The target was a toxin from Alphaproteobacteria, or possibly one domain of it. Its site was a mostly helical surface beside an N-terminal strand, with hydrophobic side chains bordered by charged ones.

Target sequence: MPDLQITLLARSDLMDIGRYTQETWGVAQRNSYLGALAHLFEQIASGEVAGRARSEIREGLFSTRCNRHIVFYRTGANAQIEVLRVLHERMDFARHF

Starting minibinder, 90 residues: NEKALKVLDILLNLTVKLAKKKISVKFFIKVLKKLLKSKDKTIRKIAKKYYKVAQNFIKYKQSLKDYVKDLFKLYYIAPFDVEEEIEKNQ

Computed backbone of the complex, before any changes:
Amino acid sequence: MPDLQITLLARSDLMDIGRYTQETWGVAQRNSYLGALAHLFEQIASGEVAGRARSEIREGLFSTRCNRHIVFYRTGANAQIEVLRVLHERMDFARHF
Amino acid sequence: NEKALKVLDILLNLTVKLAKKKISVKFFIKVLKKLLKSKDKTIRKIAKKYYKVAQNFIKYKQSLKDYVKDLFKLYYIAPFDVEEEIEKNQ
Repeated sequence: MPDLQITLLARSDLMDIGRYTQETWGVAQRNSYLGALAHLFEQIASGEVAGRARSEIREGLFSTRCNRHIVFYRTGANAQIEVLRVLHERMDFARHF
Repeated sequence: NEKALKVLDILLNLTVKLAKKKISVKFFIKVLKKLLKSKDKTIRKIAKKYYKVAQNFIKYKQSLKDYVKDLFKLYYIAPFDVEEEIEKNQ
């Protein structure tokens, strides 16, 4: 079982993504997209996915892509993965850190 | 709703602890029963979604592994179902 924490801001990002995907493509597509993100979070926590270091934004920050979104996370105490933000690829990432 | 987001964080953390057998299903259900009495209707509705899955776990004698899998799924989906219910009733 991977140690995974999702910040309140990341939870809010997930809500925004879900609302947008539902409004645009419907409930089934919303659930599919959120499922892909959940799977990626599990892969990050298990070590199956190695993210890209984003030291230019913040020390210790890593990122990886899920479709049109970039997942930003860090490794916390005891190798816990903390998902910090889930931002659309067209956003200015530095403004959100 | 900030309070509802914090409750979701608590439920995710408890789900992880349940998966590691650090807490019991009975303890998890006790927390859900308290949340069902929350003054915040969003929190009550989230708790109701989790509680229904707990009732199915007991009724169908599901494995702990399957129950935990269902709980993780709820973390991602239940907030939208709850939000939709609240909007429909406005």

All structures and binding outcomes here were computed, and none was measured.

At the start, binder helix 4 laid Tyr75, Tyr76, Ile77, Pro79 and Phe80 across the site, while its acidic residues paired with target Arg19 and Arg30. Binder helix 1 lay along the target's N-terminal segment.

The first mutant was Val16Leu + Arg44Lys. Binder Val16, in helix 1, only grazed target Asp3, and Arg44, in helix 3, had no persistent contact. Relative to the starting design, the pair weakened the predicted association and was dropped. The mutant could not be placed reliably, so contacts offered no explanation.

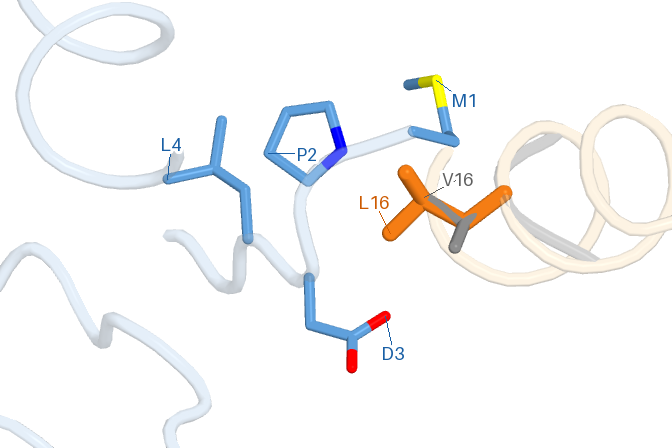
Val16Leu laid onto the earlier design's pose near target Met1 to Leu4, with the old side chain gray, the new one orange and target residues blue. In every panel, a dashed line is a polar contact in that particular model; the text goes by what most predictions agree on, which may be fewer bonds.

Pro79Trp replaced a helix 4 proline that rested on target Met15. Predicted binding improved greatly, and this mutant became the running best. The tryptophan reached target Arg11, Leu14 and Met15, its broad ring probably covering surface that proline left exposed. The pose also shifted: binder Tyr75 gained a hydrogen bond to target Arg11, and binder Lys69 and Lys73 met target His39 and Gly35, while helix 1 lost contacts.

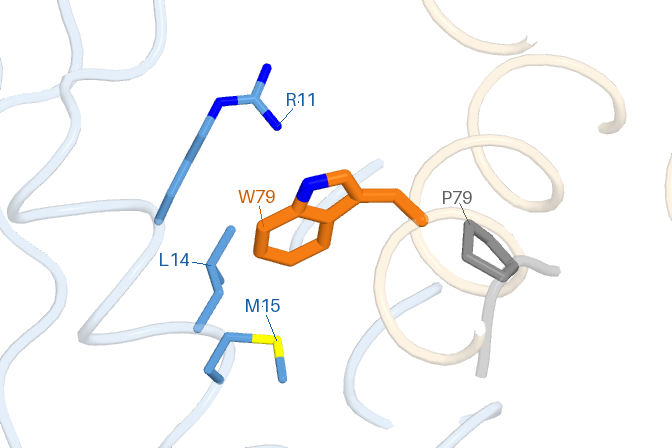
Pro79Trp with target Arg11, Leu14 and Met15, the old binder laid onto the new pose.

Phe72Ser removed a helix 4 ring that lay against target Met1. With it in place, the modelled target was engaged worse than by the running best. The serine only brushed target Ala38, His39 and Glu42. In a shifted pose, helix 1 gained contacts, but binder Phe80 left target Arg19 and binder Glu84 left target Met15, apparently a poor trade.

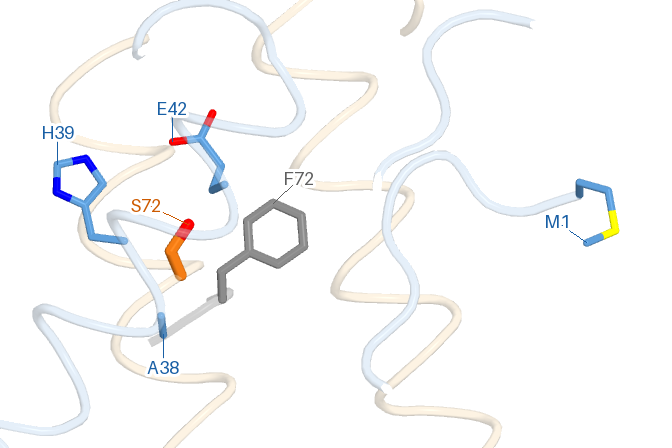
Phe72Ser with target Met1, Ala38, His39 and Glu42.

The binder was next modified through Val16Ile, at a helix 1 position now without a lasting target contact, and its predicted affinity held steady. Isoleucine found no partner either, which probably explained the indifference. Val16 stayed.

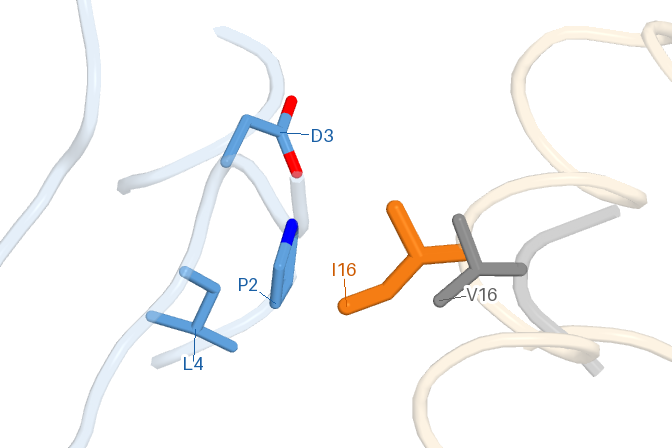
Val16Ile near target Pro2, Asp3 and Leu4.

Glu83Ile changed a helix 4 glutamate that leaned on target Met15. The direction of computed binding was downward. Isoleucine touched the same methionine, so the contacts did not explain the loss, though removing a negative charge near the target's arginines may have mattered.

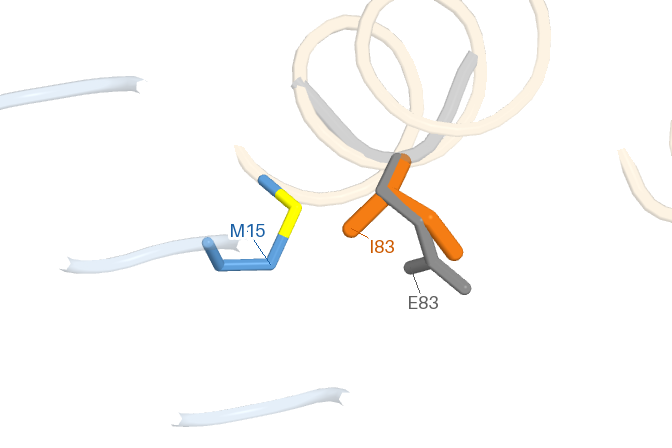
Glu83Ile beside target Met15.

Ile77Pro altered the helix 4 residue that sat against target Asn31. By the model's reckoning, this was a far weaker binder than the running best. Proline touched target Asn31 and Leu34, but binder Tyr75 lost its hydrogen bond to target Arg11. Lacking a backbone amide hydrogen, proline may have distorted the helix.

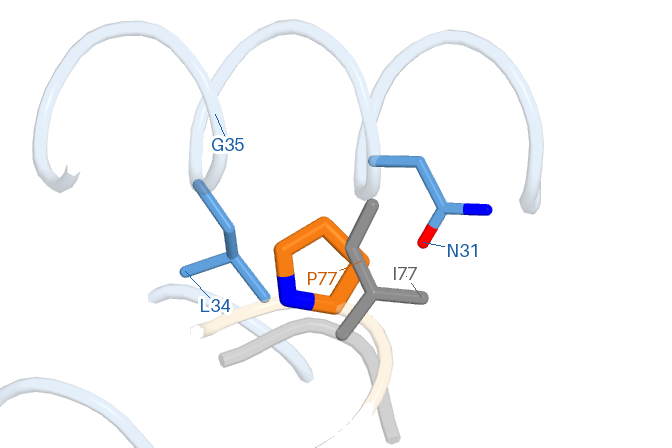
Ile77Pro with target Asn31, Leu34 and Gly35.

Trp79Gly took away the binder ring that covered target Arg11, Leu14 and Met15. Relative to the running best, it sharply weakened the predicted association. Glycine held no stable contact, and binder Glu84 let go of target Met15 and Arg19, although binder Asp9 paired with target Arg11. Lost packing and a more flexible helix were the likely costs.

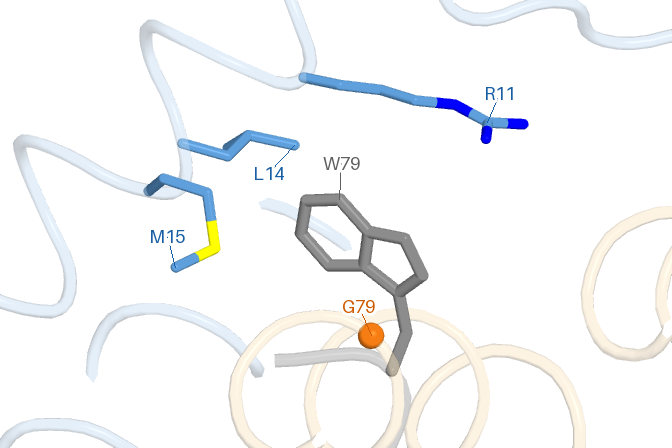
Trp79Gly with target Arg11, Leu14 and Met15.

Phe80Val shortened a helix 4 side chain nestled among target Met15, Gly18, Arg19, Arg30 and Leu34. Modelled binding worsened greatly. No dependable pose emerged, but valine was presumably too short to fill the space over the target's glycine.

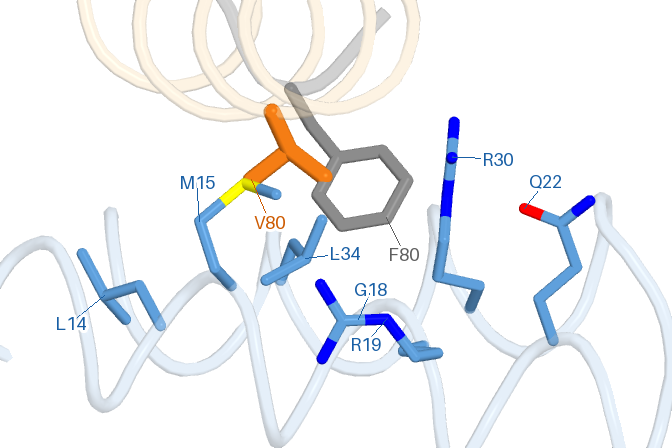
Phe80Val with surrounding target residues, including Met15, Gly18, Arg19, Arg30 and Leu34.

Ile77Asn + Glu84Asp changed helix 4 where Ile77 touched target Asn31, and where Glu84 lay on target Met15 and formed a salt bridge with target Arg19. With both in place, the target was predicted to be engaged far worse. Asparagine hydrogen-bonded to the Asn31 backbone, aspartate kept the bridge without the packing, and binder Lys65 paired with target Glu48. Reduced packing or poorer helix formation may have outweighed the new polar contacts, but neither mutation was isolated.

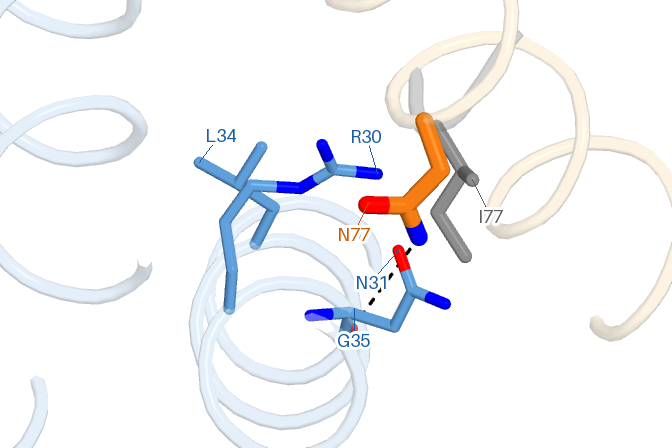
Ile77Asn with target Arg30, Asn31, Leu34 and Gly35.

Through Phe72Trp + Lys73Leu, the binder was modified at helix 4 residues that touched target Met1 and Gly35, respectively. Its predicted affinity fell steeply. The pose was too uncertain to interpret, and neither mutation could be blamed alone.

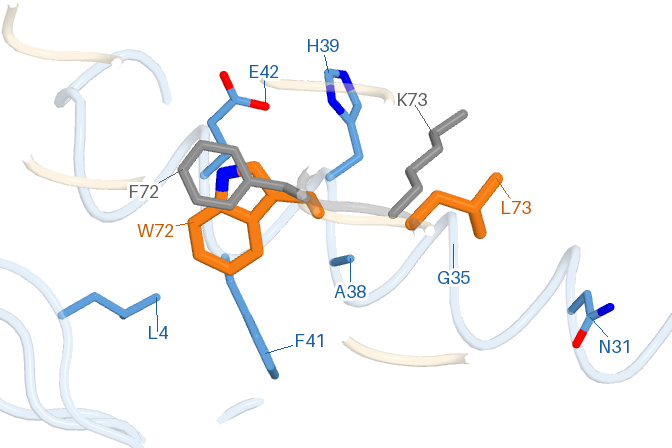
Phe72Trp + Lys73Leu near target residues including Leu4, Gly35, Ala38, His39 and Phe41.

Gln55Lys changed a helix 3 residue with no regular target contact. Computed binding moved in neither direction to any clear degree. Lysine likewise stayed clear of the target, probably too distant to matter, and Gln55 was retained.

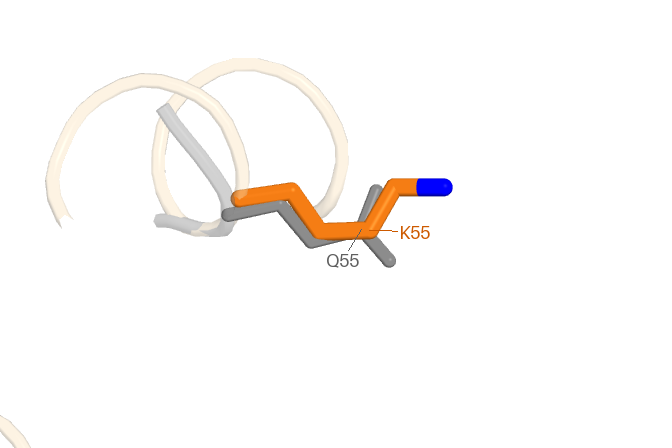
Gln55Lys, with no target residue close enough to draw.

Tyr75Gln replaced the helix 4 tyrosine that hydrogen-bonded to target Arg11. The model rated this a much weaker binder than the running best. Glutamine made no sustained contact, perhaps for lack of reach, and a new salt bridge from binder Lys65 to target Glu48 did not compensate.

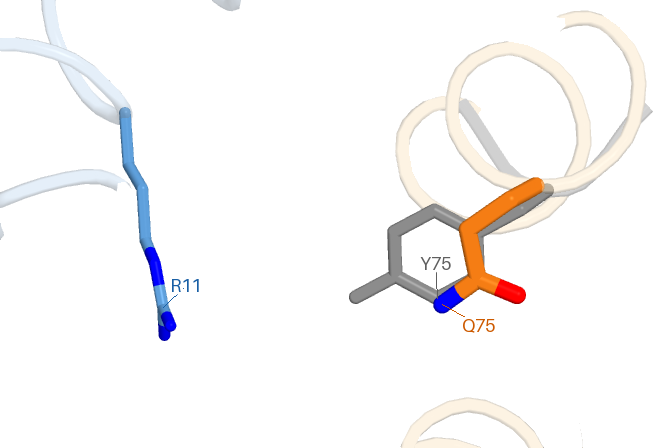
Tyr75Gln beside target Arg11.

Glu83Leu + Glu84Leu replaced binder glutamates that both touched target Met15, the second also pairing with target Arg19. Relative to the running best, they greatly weakened the modelled association. Leu83 stayed on the methionine, while Leu84 merely skimmed it and target Gln22. Binder Tyr75, Tyr76 and Trp79 also lost contacts, suggesting that the acidic residues had helped seat the whole helix.

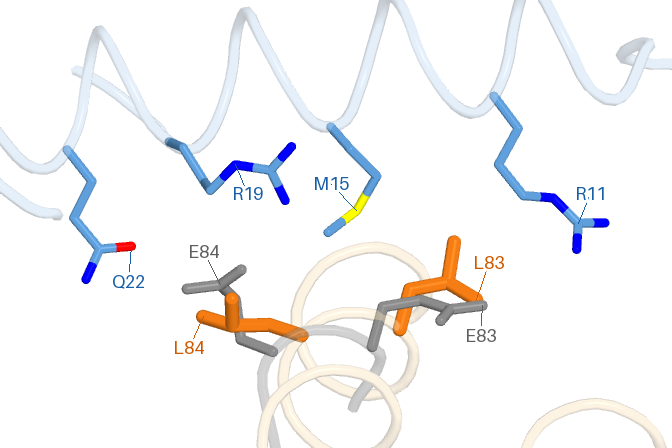
Glu83Leu + Glu84Leu with target Arg11, Met15, Arg19 and Gln22.

Tyr75Glu put a negative charge where the binder's tyrosine hydrogen-bonded to target Arg11. Predicted binding worsened greatly. The glutamate found no stable partner; binder Asp9 paired with that arginine instead, and binder Glu84 lost target Met15 and Arg19. Together with the glutamine result, this suggested that the position needed tyrosine's length and rigidity more than polarity or charge.

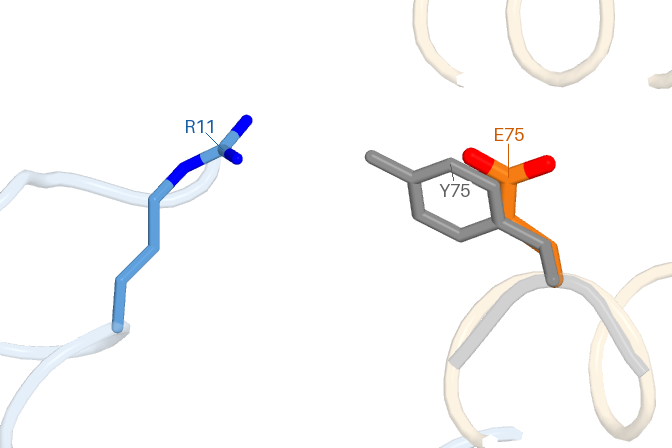
Tyr75Glu beside target Arg11.

Trp79Tyr offered a smaller aromatic where the binder's tryptophan spanned target Arg11, Leu14 and Met15. With it in place, the modelled target was engaged far worse than by the running best. No trustworthy pose was available, but the results for proline, glycine and tyrosine all fitted a need for the larger indole.

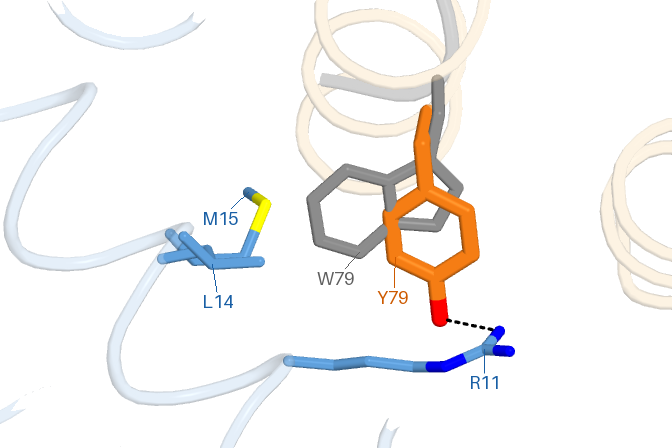
Trp79Tyr with target Arg11, Leu14 and Met15.

Asn13Gln + Tyr76Leu modified the binder at a helix 1 residue with no settled contact and a helix 4 residue lying on target Ile6, Leu14, Ala38 and Phe41. Predicted affinity rose sharply, and the pair joined Pro79Trp in the running best. Gln13 rested on target Pro2 and hydrogen-bonded to the backbone of target Asp3 and Leu4, while Leu76 fitted against target Leu14, Leu34 and Ala38. Binder Phe72 gained target Leu4 and Ala38, and binder Lys65 paired with target Glu48, though binder Glu84 lost target Met15 and Arg19. Glutamine's extra reach and leucine's compact shape may both have helped; their contributions were not separated.

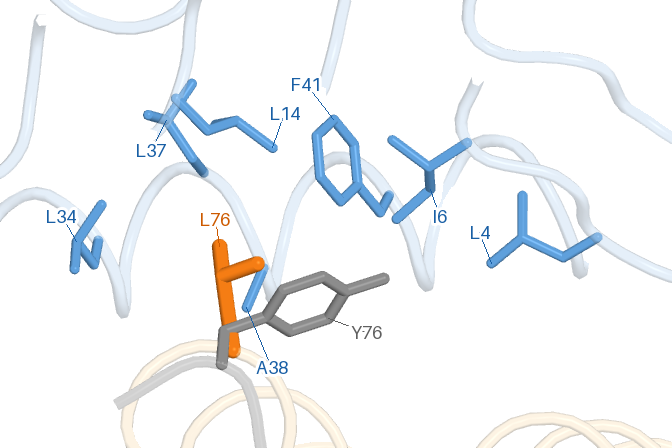
Tyr76Leu with target Leu4, Ile6, Leu14, Leu34, Leu37, Ala38 and Phe41.

Phe72Ser was tried on this new background, where the binder's ring touched target Leu4, Ala38, Phe41 and Glu42. The direction of computed binding was upward, and the mutation was carried forward. Serine touched only Glu42, but binder Val16 and Lys20 reached target Ala45 and Ser46, and binder Leu76 reached target Leu37. Binder Glu84 lost a salt bridge to target Arg30. The same mutation had hurt earlier, so removing the ring probably allowed a better fit only once Gln13 and Leu76 were present.

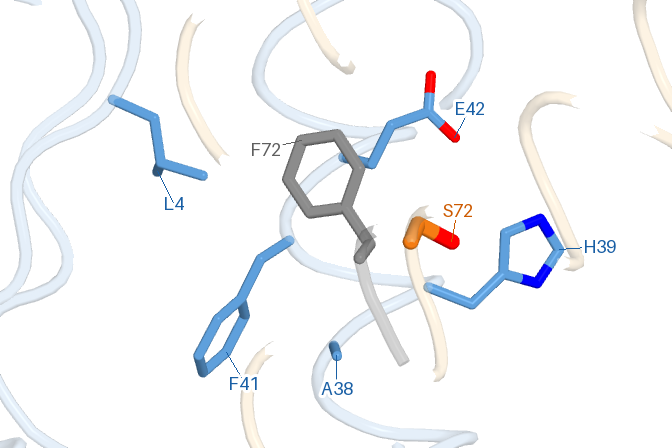
Phe72Ser with target Leu4, Ala38, His39, Phe41 and Glu42.

Leu76Val + Glu83Asp shortened the binder leucine lodged among target Leu14, Leu34, Leu37, Ala38 and Phe41, and the glutamate on target Met15. By the model's reckoning, this was a far weaker binder than the running best. Valine retained only Leu34 and Ala38, while aspartate still touched Met15. Binder Tyr75 lost its hydrogen bond, and binder Glu84 switched from target Arg19 to Arg30. An underfilled pocket was a plausible cause, although the aspartate may have contributed.

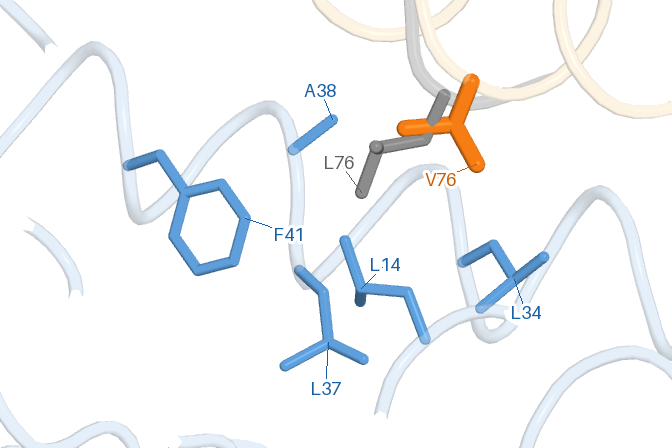
Leu76Val with target Leu14, Leu34, Leu37, Ala38 and Phe41.

The best design overall carried Asn13Gln + Phe72Ser + Tyr76Leu + Pro79Trp. It was predicted to bind far better than the start, with a confidently modelled interface.

Final sequence: NEKALKVLDILLQLTVKLAKKKISVKFFIKVLKKLLKSKDKTIRKIAKKYYKVAQNFIKYKQSLKDYVKDLSKLYLIAWFDVEEEIEKNQ

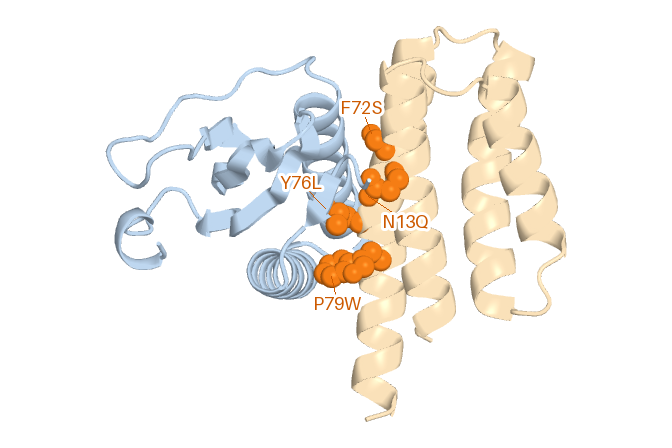
The whole final complex, with the target pale blue, the binder pale orange and side chains that differ from the start as orange spheres.

The predictions favored a hydrophobic face on binder helix 4, with each side chain sized to its site: tryptophan at 79 over target Arg11, Leu14 and Met15, phenylalanine at 80 over target Gly18, and isoleucine at 77 against target Asn31. Leucine at 76, in the pocket around target Leu34 and Phe41, was favored jointly with glutamine at 13, which bonded to the target's N-terminal backbone. Serine beat phenylalanine at 72 only with that pair present.

Around this core, the predictions favored tyrosine at 75 for target Arg11, glutamate at 83, and an acidic edge of binder Asp81, Glu84 and Glu87 facing target Arg19 and Arg30. They disfavored smaller residues at 79 or 80, proline at 77, glutamine or glutamate at 75, and hydrophobic replacements for Glu83, alone or with Glu84. Mutants that shortened either glutamate to aspartate also fared poorly in the model, though each carried a second mutation.